The target is a bacterial WbqC family protein.

Target sequence: MKRIACHQPNFFPHLGFFRKLLMADVFVILDDVQFSRRSYTQRTLIKIQHTGKWLTVPVIKKGKYYQKIADVRIDNTRHWKKDHLMTFYYHYRAADYFDEIYPLLKDVYSEDFEFLMDFNMKGIRMIMSYLGIDKEFILSSELGIDKKGSEKILGIVKSLGGSVYVSGRGGSAYLVEEDFEREGIRIEFYPYPEPYPQLGFGFIKGLSIVDALFNIGMDTRRLIEP

Starting nanobody, numbered sequentially along its chain: EVQLVESGGGLVQAGDSLRLSCTASGRTSNVRNTAWFRQAPGKEREFVSVIRWLVGSTDYADSVRGRFSISADSAKNTVYLQMNSLKPEDTAVYYCAVSSGLLGNGYSIPEKYEHWGQGTQVTVSS

A model of the two together, with the target as the first chain:
Amino acid sequence: MKRIACHQPNFFPHLGFFRKLLMADVFVILDDVQFSRRSYTQRTLIKIQHTGKWLTVPVIKKGKYYQKIADVRIDNTRHWKKDHLMTFYYHYRAADYFDEIYPLLKDVYSEDFEFLMDFNMKGIRMIMSYLGIDKEFILSSELGIDKKGSEKILGIVKSLGGSVYVSGRGGSAYLVEEDFEREGIRIEFYPYPEPYPQLGFGFIKGLSIVDALFNIGMDTRRLIEP
Amino acid sequence: EVQLVESGGGLVQAGDSLRLSCTASGRTSNVRNTAWFRQAPGKEREFVSVIRWLVGSTDYADSVRGRFSISADSAKNTVYLQMNSLKPEDTAVYYCAVSSGLLGNGYSIPEKYEHWGQGTQVTVSS
């Protein structure tokens, strides 16, 4: 049984991204799918008091609205790195693991990146290193699947000899399960990880994993284990 | 601009090991691939090994797989090529090269690499 997972290369992704990463035998980064403005590839959610706040990486707009994620360029004329680091400092300095995590974030921001995907992948790999996750990625562009949506995912799983596609709950909205069944491929849907302590009152779902890292450090690994 | 300096070459006997180093300086943040190539006298430059930084993978030419190992020390901006069980046919000038492109399966093609070191000679006697 060979488990395949796919995901866009998101900006400091939520816990579900890393759960899929641990569950998969092969993990595919969707670098050749269409970039959507204000998607989780460009922005991530952190907690400010009792609400979520978007951190956004500014990108260079084109007259043409379509572009692949791998082609998206960061607008480095904006002081976005300084603004992000100040936001992390002021809103997370009271978290139990601030002194452990904040330097790692500073390292991710310490270089200038031309491409959004390259910056995002550095963040993902920093989190993997901190959590002791040792995985190699495949880029979907390397597989030559000229399809979109559910058909692209199916094509990827077939090309890699997969028998199981690992999906988060959101996949039920776009995956055509009948097509997978026809090919003898099972879709396994996994729940979002359990709640963890957050600063402030209450619990907000869907925050960047960095919120969990700041609040519970290495114990974040237990949240993402299947 | 990225500058690359290879070191560690020399004359050895068949069966010996050598470790090559490639130290990068200058602007390295957009380097997506770091590779070793080699060129024997009278032959074309051929692929030896690559680190693909973006996806965290490595690959090797069939002729060296199992004998050579590529690794890195990111703190020193240095990539290593550990060469074990050397054979006379490994005799060549070894070059490191870097690319900022998405190469796909083209990471073995020398023309895809933008910056090259000056090379280090490895000679393996019978």

All complexes here are computer models, and the binding outcomes drawn from them are predictions rather than measurements.

The first design makes G104→V in the binder's CDR3, where the glycine only grazes target E142. The result is a poorer predicted binder, so the starting design stays. The variant has no reliable pose, but a branched side chain may crowd this spot or restrict a loop that needs glycine's flexibility.

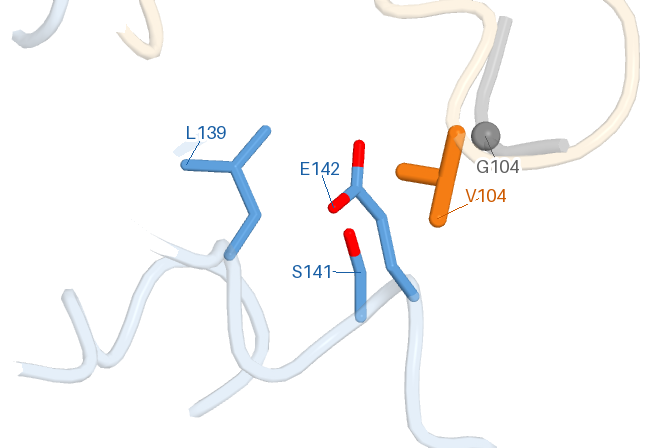
G104→V overlaid on the earlier pose, with the old residue in gray, the new side chain in orange, and target L139, S141 and E142 in blue. The close-ups each come from a single predicted structure, whose polar contacts are dashed; the description keeps to bonds found in a majority of the models.

L102→F changes a CDR3 leucine that rests against target M117. The predicted loss is large, and leucine stays. No dependable pose emerges, perhaps because the rigid ring, though also hydrophobic, is too bulky here.

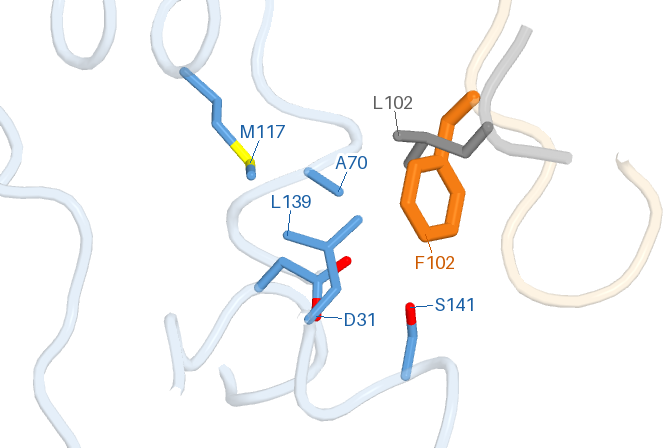
L102→F with target D31, A70, M117 and L139.

Next is V55→I + N105→Q. In CDR2, V55 lies against target F137 and L139 and shares a backbone hydrogen bond with F137, while N105 in CDR3 has no stable contact. The pair gives a predicted gain and becomes the best design so far. I55 keeps the packing without the hydrogen bond, and Q105 brushes target E142. Binder L54 gains contact with target M117 and L139, while binder S57 leaves target E136. Fuller hydrophobic packing may explain the gain, but neither mutation can be credited alone.

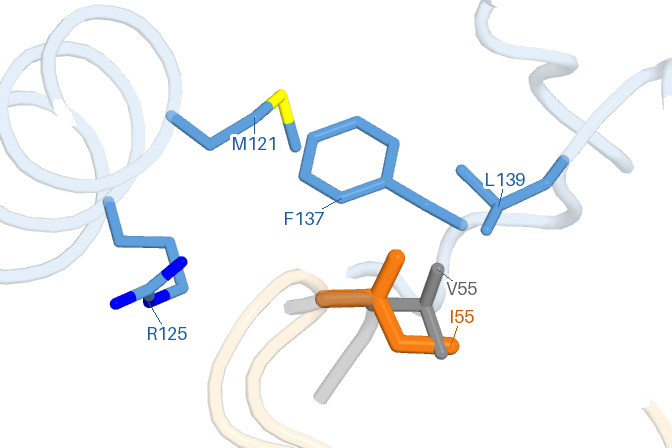
V55→I with target M121, R125, F137 and L139.

In CDR1, N30→K replaces an asparagine that touches and hydrogen bonds to target E114. This is a poorer predicted binder and is dropped. Its placement is uncertain; although lysine complements glutamate's charge, it may be too long to reproduce the contact.

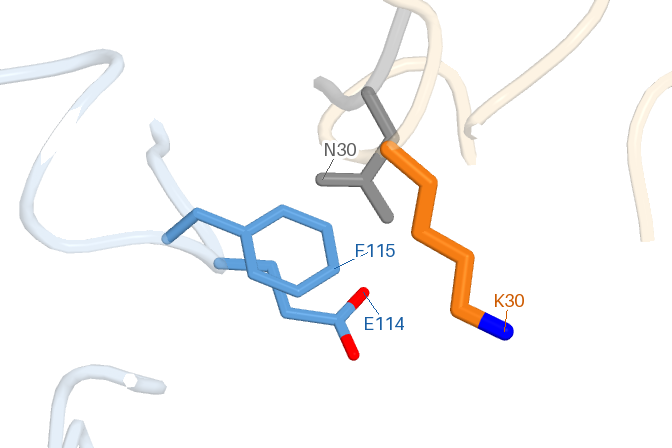
N30→K beside target E114 and F115.

I55→S puts a small polar residue where CDR2 meets target F137 and L139. Predicted binding is about the same, and I55 is retained. Serine still touches both and hydrogen bonds to target E142, while the bond from the binder's W53 backbone to target R125 disappears. Such trades may cancel, suggesting that bulk is optional here.

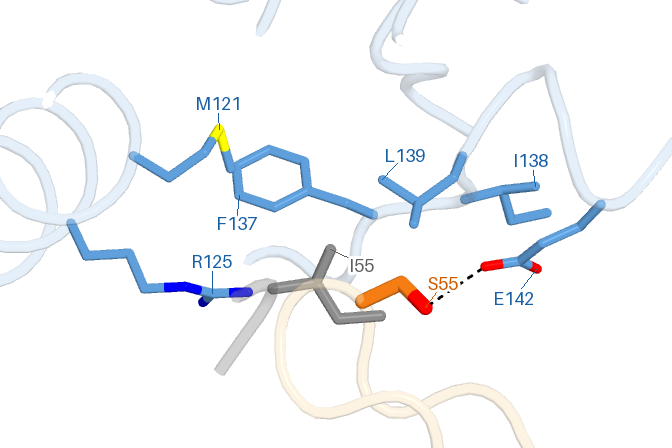
I55→S with target F137, L139 and E142.

L54→M alters a CDR2 leucine seated among target M117, D118, M121 and L139, its backbone hydrogen bonded to target R125. A predicted loss follows, and the mutation is set aside. Methionine keeps these contacts except M121, so its flexible, unbranched chain may fit less snugly.

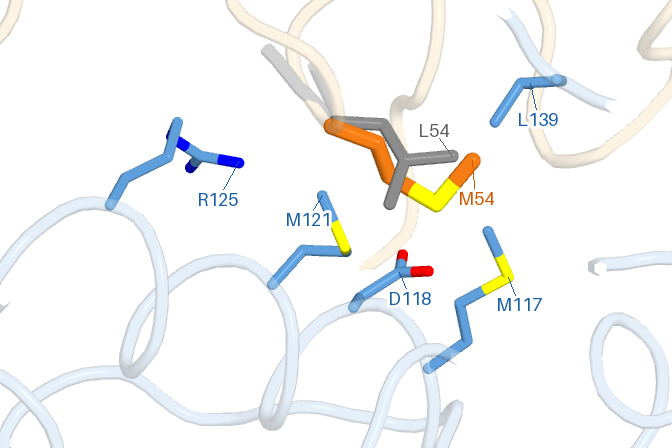
L54→M among target M117, D118, M121 and L139.

L54→D swaps the same leucine, with its mostly hydrophobic contacts, for an acid. The design is a far poorer predicted binder and is discarded. It finds no convincing pose, plausibly because the carboxylate would be partly buried beside the like charge of target D118.

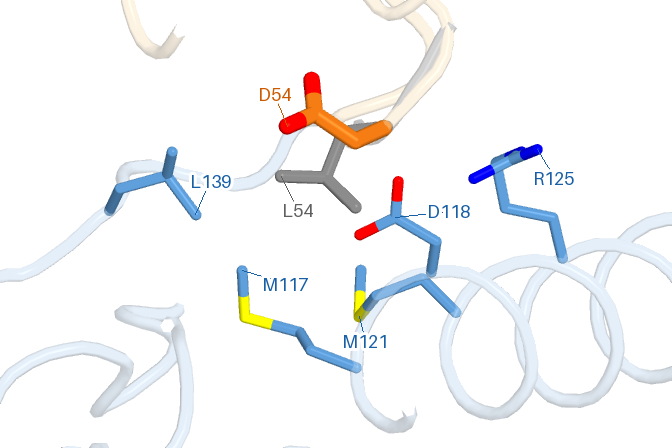
L54→D overlaid on the earlier pose, with target M117, D118 and M121.

R52→Y replaces the CDR2 arginine that forms a salt bridge with target E142. The prediction is essentially unchanged, and R52 stays. Tyrosine leans on E142 instead. Binder N30 and W53 lose hydrogen bonds, but new contacts, including a salt bridge from binder R27 to target E114, may compensate.

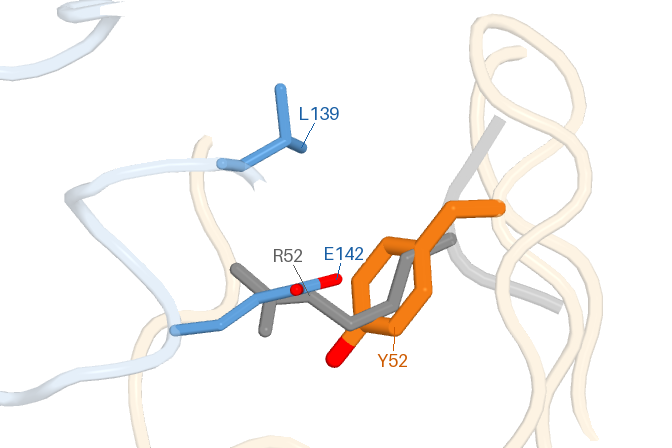
R52→Y near target L139 and E142, with the earlier binder overlaid on the new pose.

R32→N changes a CDR1 arginine that lies against target F115 and pairs with the charge of target D118. A large predicted loss keeps arginine in place. The complex cannot be modeled with confidence; short, neutral asparagine probably replaces neither interaction.

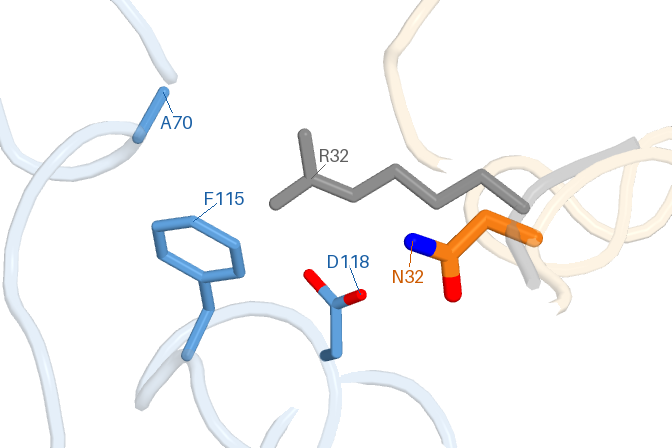
R32→N overlaid on the earlier pose, with target A70, F115 and D118.

Back in CDR3, L102→D replaces a leucine now in light contact with target D31, A70, M117 and L139. This far poorer predicted binder is not kept. There is no trustworthy pose to inspect, but an acid likely suits neither the nonpolar surface nor target D31.

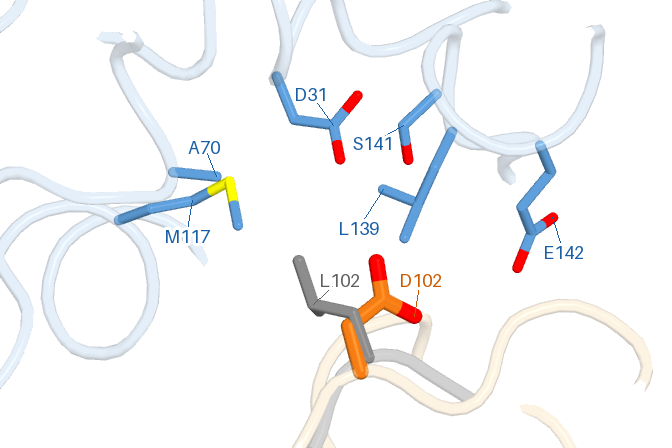
L102→D overlaid on the earlier pose, with target D31, A70, M117 and L139.

S29→K lengthens a CDR1 residue that sits against target D112. The outcome is a predicted loss, so serine remains. Lysine makes no lasting contact despite the nearby acids, which suggests that close fit matters more here than opposite charge.

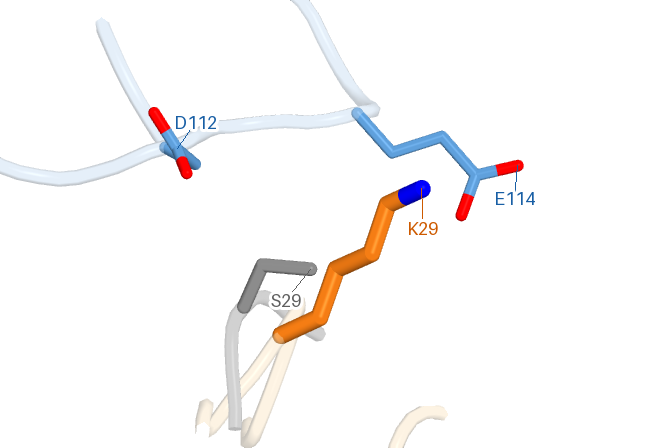
S29→K near target D112 and E114.

L54→I moves the branch point of the CDR2 side chain that contacts target M117, D118, M121 and L139. The predicted gain is large, making this the best design so far. Isoleucine gives up L139 but keeps the others and the backbone bond to target R125. In CDR1, S29 reaches target F113, N30 loses its hydrogen bond to target E114, and R27 forms a salt bridge with E114 while nearing the positive target R73. Branching next to the backbone may steady CDR2 and help CDR1 settle.

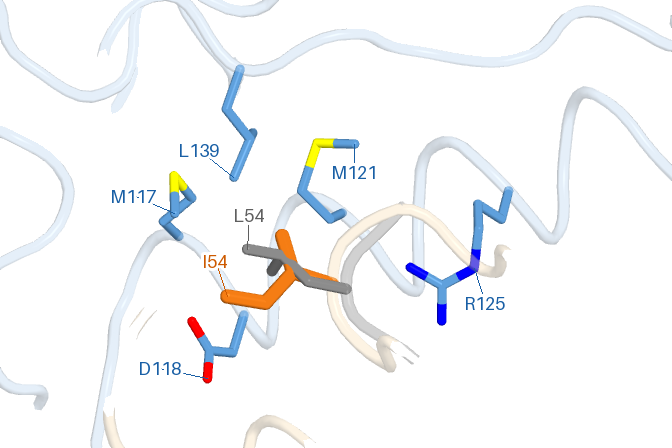
L54→I among target M117, D118, M121, R125 and L139.

G104→P + Y107→W changes two CDR3 residues: the glycine skims target E142, and the tyrosine has no persistent contact. Together they make a far poorer predicted binder, and neither is kept. P104 presses on target S141 and E142, and W107 just reaches E142. The binder shifts, however, and CDR1 loses its salt bridge to target E114 and its contact with target F113. That displacement may be the cost, though the mutations' effects cannot be separated.

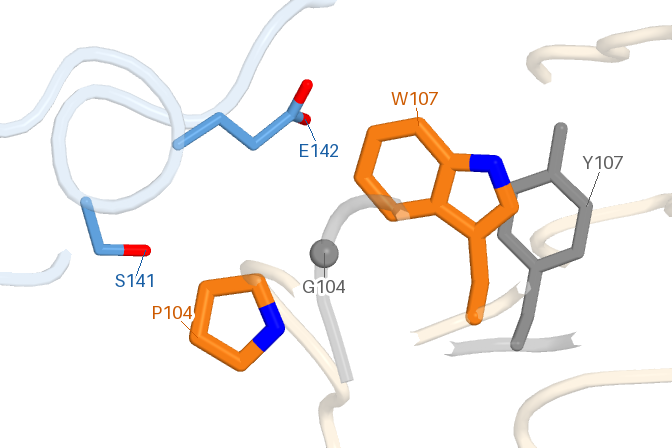
G104→P + Y107→W with target S141 and E142.

G104→L places a large aliphatic side chain at the same glancing contact with target E142. It brings a large predicted loss, and glycine is retained. As with valine, the pose is unresolved, consistent with a need for minimal size or backbone freedom.

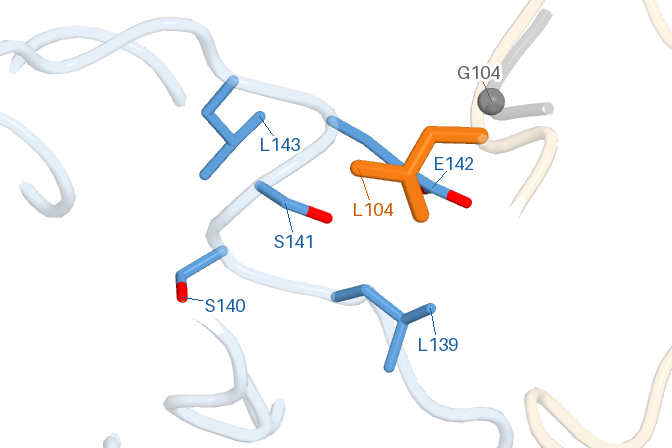
G104→L overlaid on the earlier pose, with target L139 through L143.

S29→N + G104→P spans CDR1 and CDR3. S29 now touches target D112 and F113 and hydrogen bonds to target E114 through backbone and side chain, while G104 grazes target E142. The combination is a far poorer predicted binder and is dropped. Without a reliable pose the cause is unclear: asparagine may disturb serine's bonds, or proline may distort CDR3.

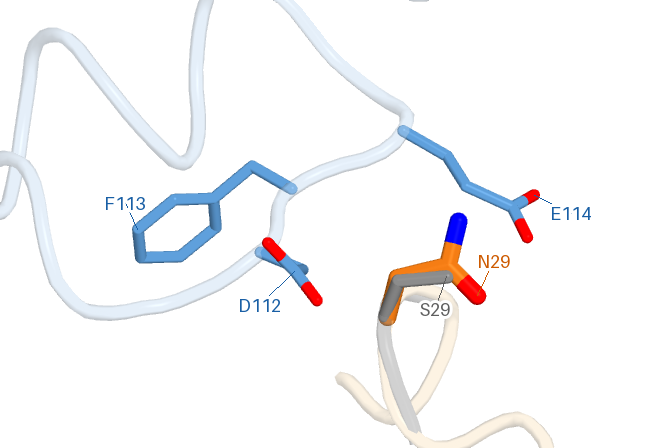
S29→N overlaid on the earlier pose, with target D112, F113 and E114.

N30→K + S57→R adds positive charge in CDR1, where N30 rests on target E114, and in CDR2, where S57 has no regular partner. The predicted loss is large, and neither mutation carries forward. No clear pose results. Lysine was unfavorable alone in an earlier design and may contribute, but arginine's share is unknown.

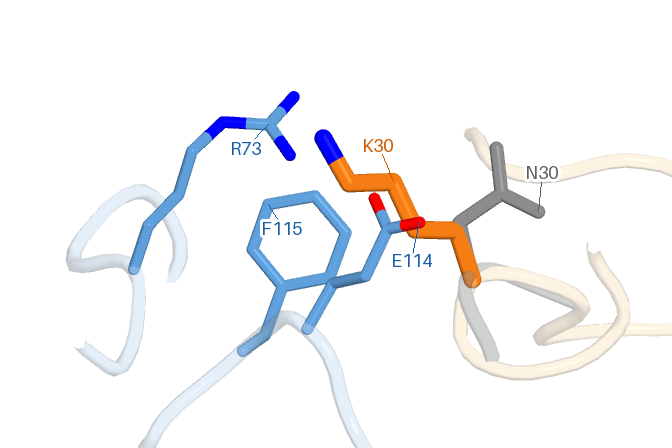
N30→K overlaid on the earlier pose, with target R73, E114 and F115.

I54→T introduces a hydroxyl where CDR2's isoleucine contacts target M117, D118 and M121. This is a better predicted binder and is kept. Threonine preserves that packing and the backbone bond to target R125, and adds a hydrogen bond to D118. Binder L102 also settles against target D31, M117 and L139. Threonine likely combines isoleucine's branching with a polar partner for the acid.

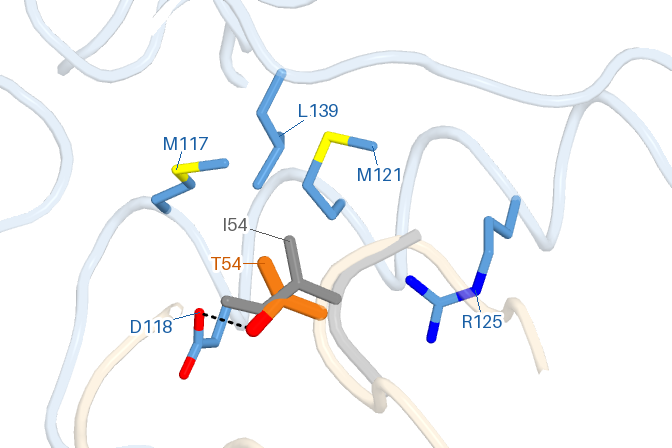
I54→T among target M117, D118, M121 and R125.

The best design overall carries L54→T + V55→I + N105→Q. It is a far better predicted binder than the start, with a confidently modeled interface.

Final sequence: EVQLVESGGGLVQAGDSLRLSCTASGRTSNVRNTAWFRQAPGKEREFVSVIRWTIGSTDYADSVRGRFSISADSAKNTVYLQMNSLKPEDTAVYYCAVSSGLLGQGYSIPEKYEHWGQGTQVTVSS

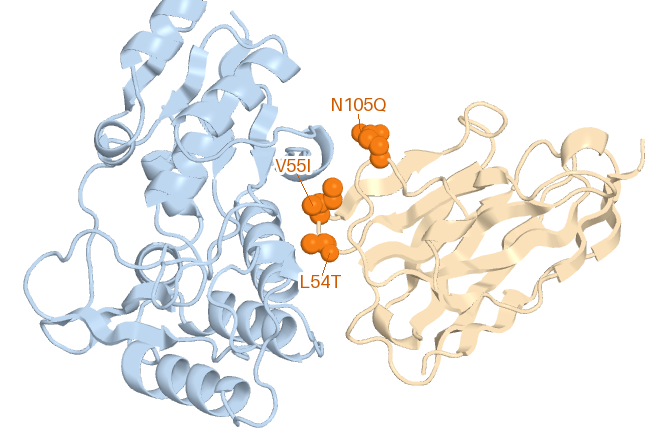
The whole final complex, with the target in pale blue, the binder in pale orange, and side chains that differ from the start as orange spheres.

The predictions favor a binder that covers the target's hydrophobic M117, M121, F137 and L139 while pairing with the acids around them. Binder position 54 does best with a compact residue branched next to the backbone, especially threonine, which also hydrogen bonds to target D118. Position 102 favors leucine over a ring or an acid. In CDR1, the models favor R32 against target F115 and D118, and small, polar S29 and N30 along target D112 to E114, with R27 adding a salt bridge. Binder positions 52 and 55 are more tolerant, accepting arginine or tyrosine and isoleucine or serine, respectively.

On the binder, the predictions argue against acids at 54 or 102, methionine at 54, asparagine at 32, lysine at 29 or 30 despite the acidic surface opposite, and larger residues in place of G104.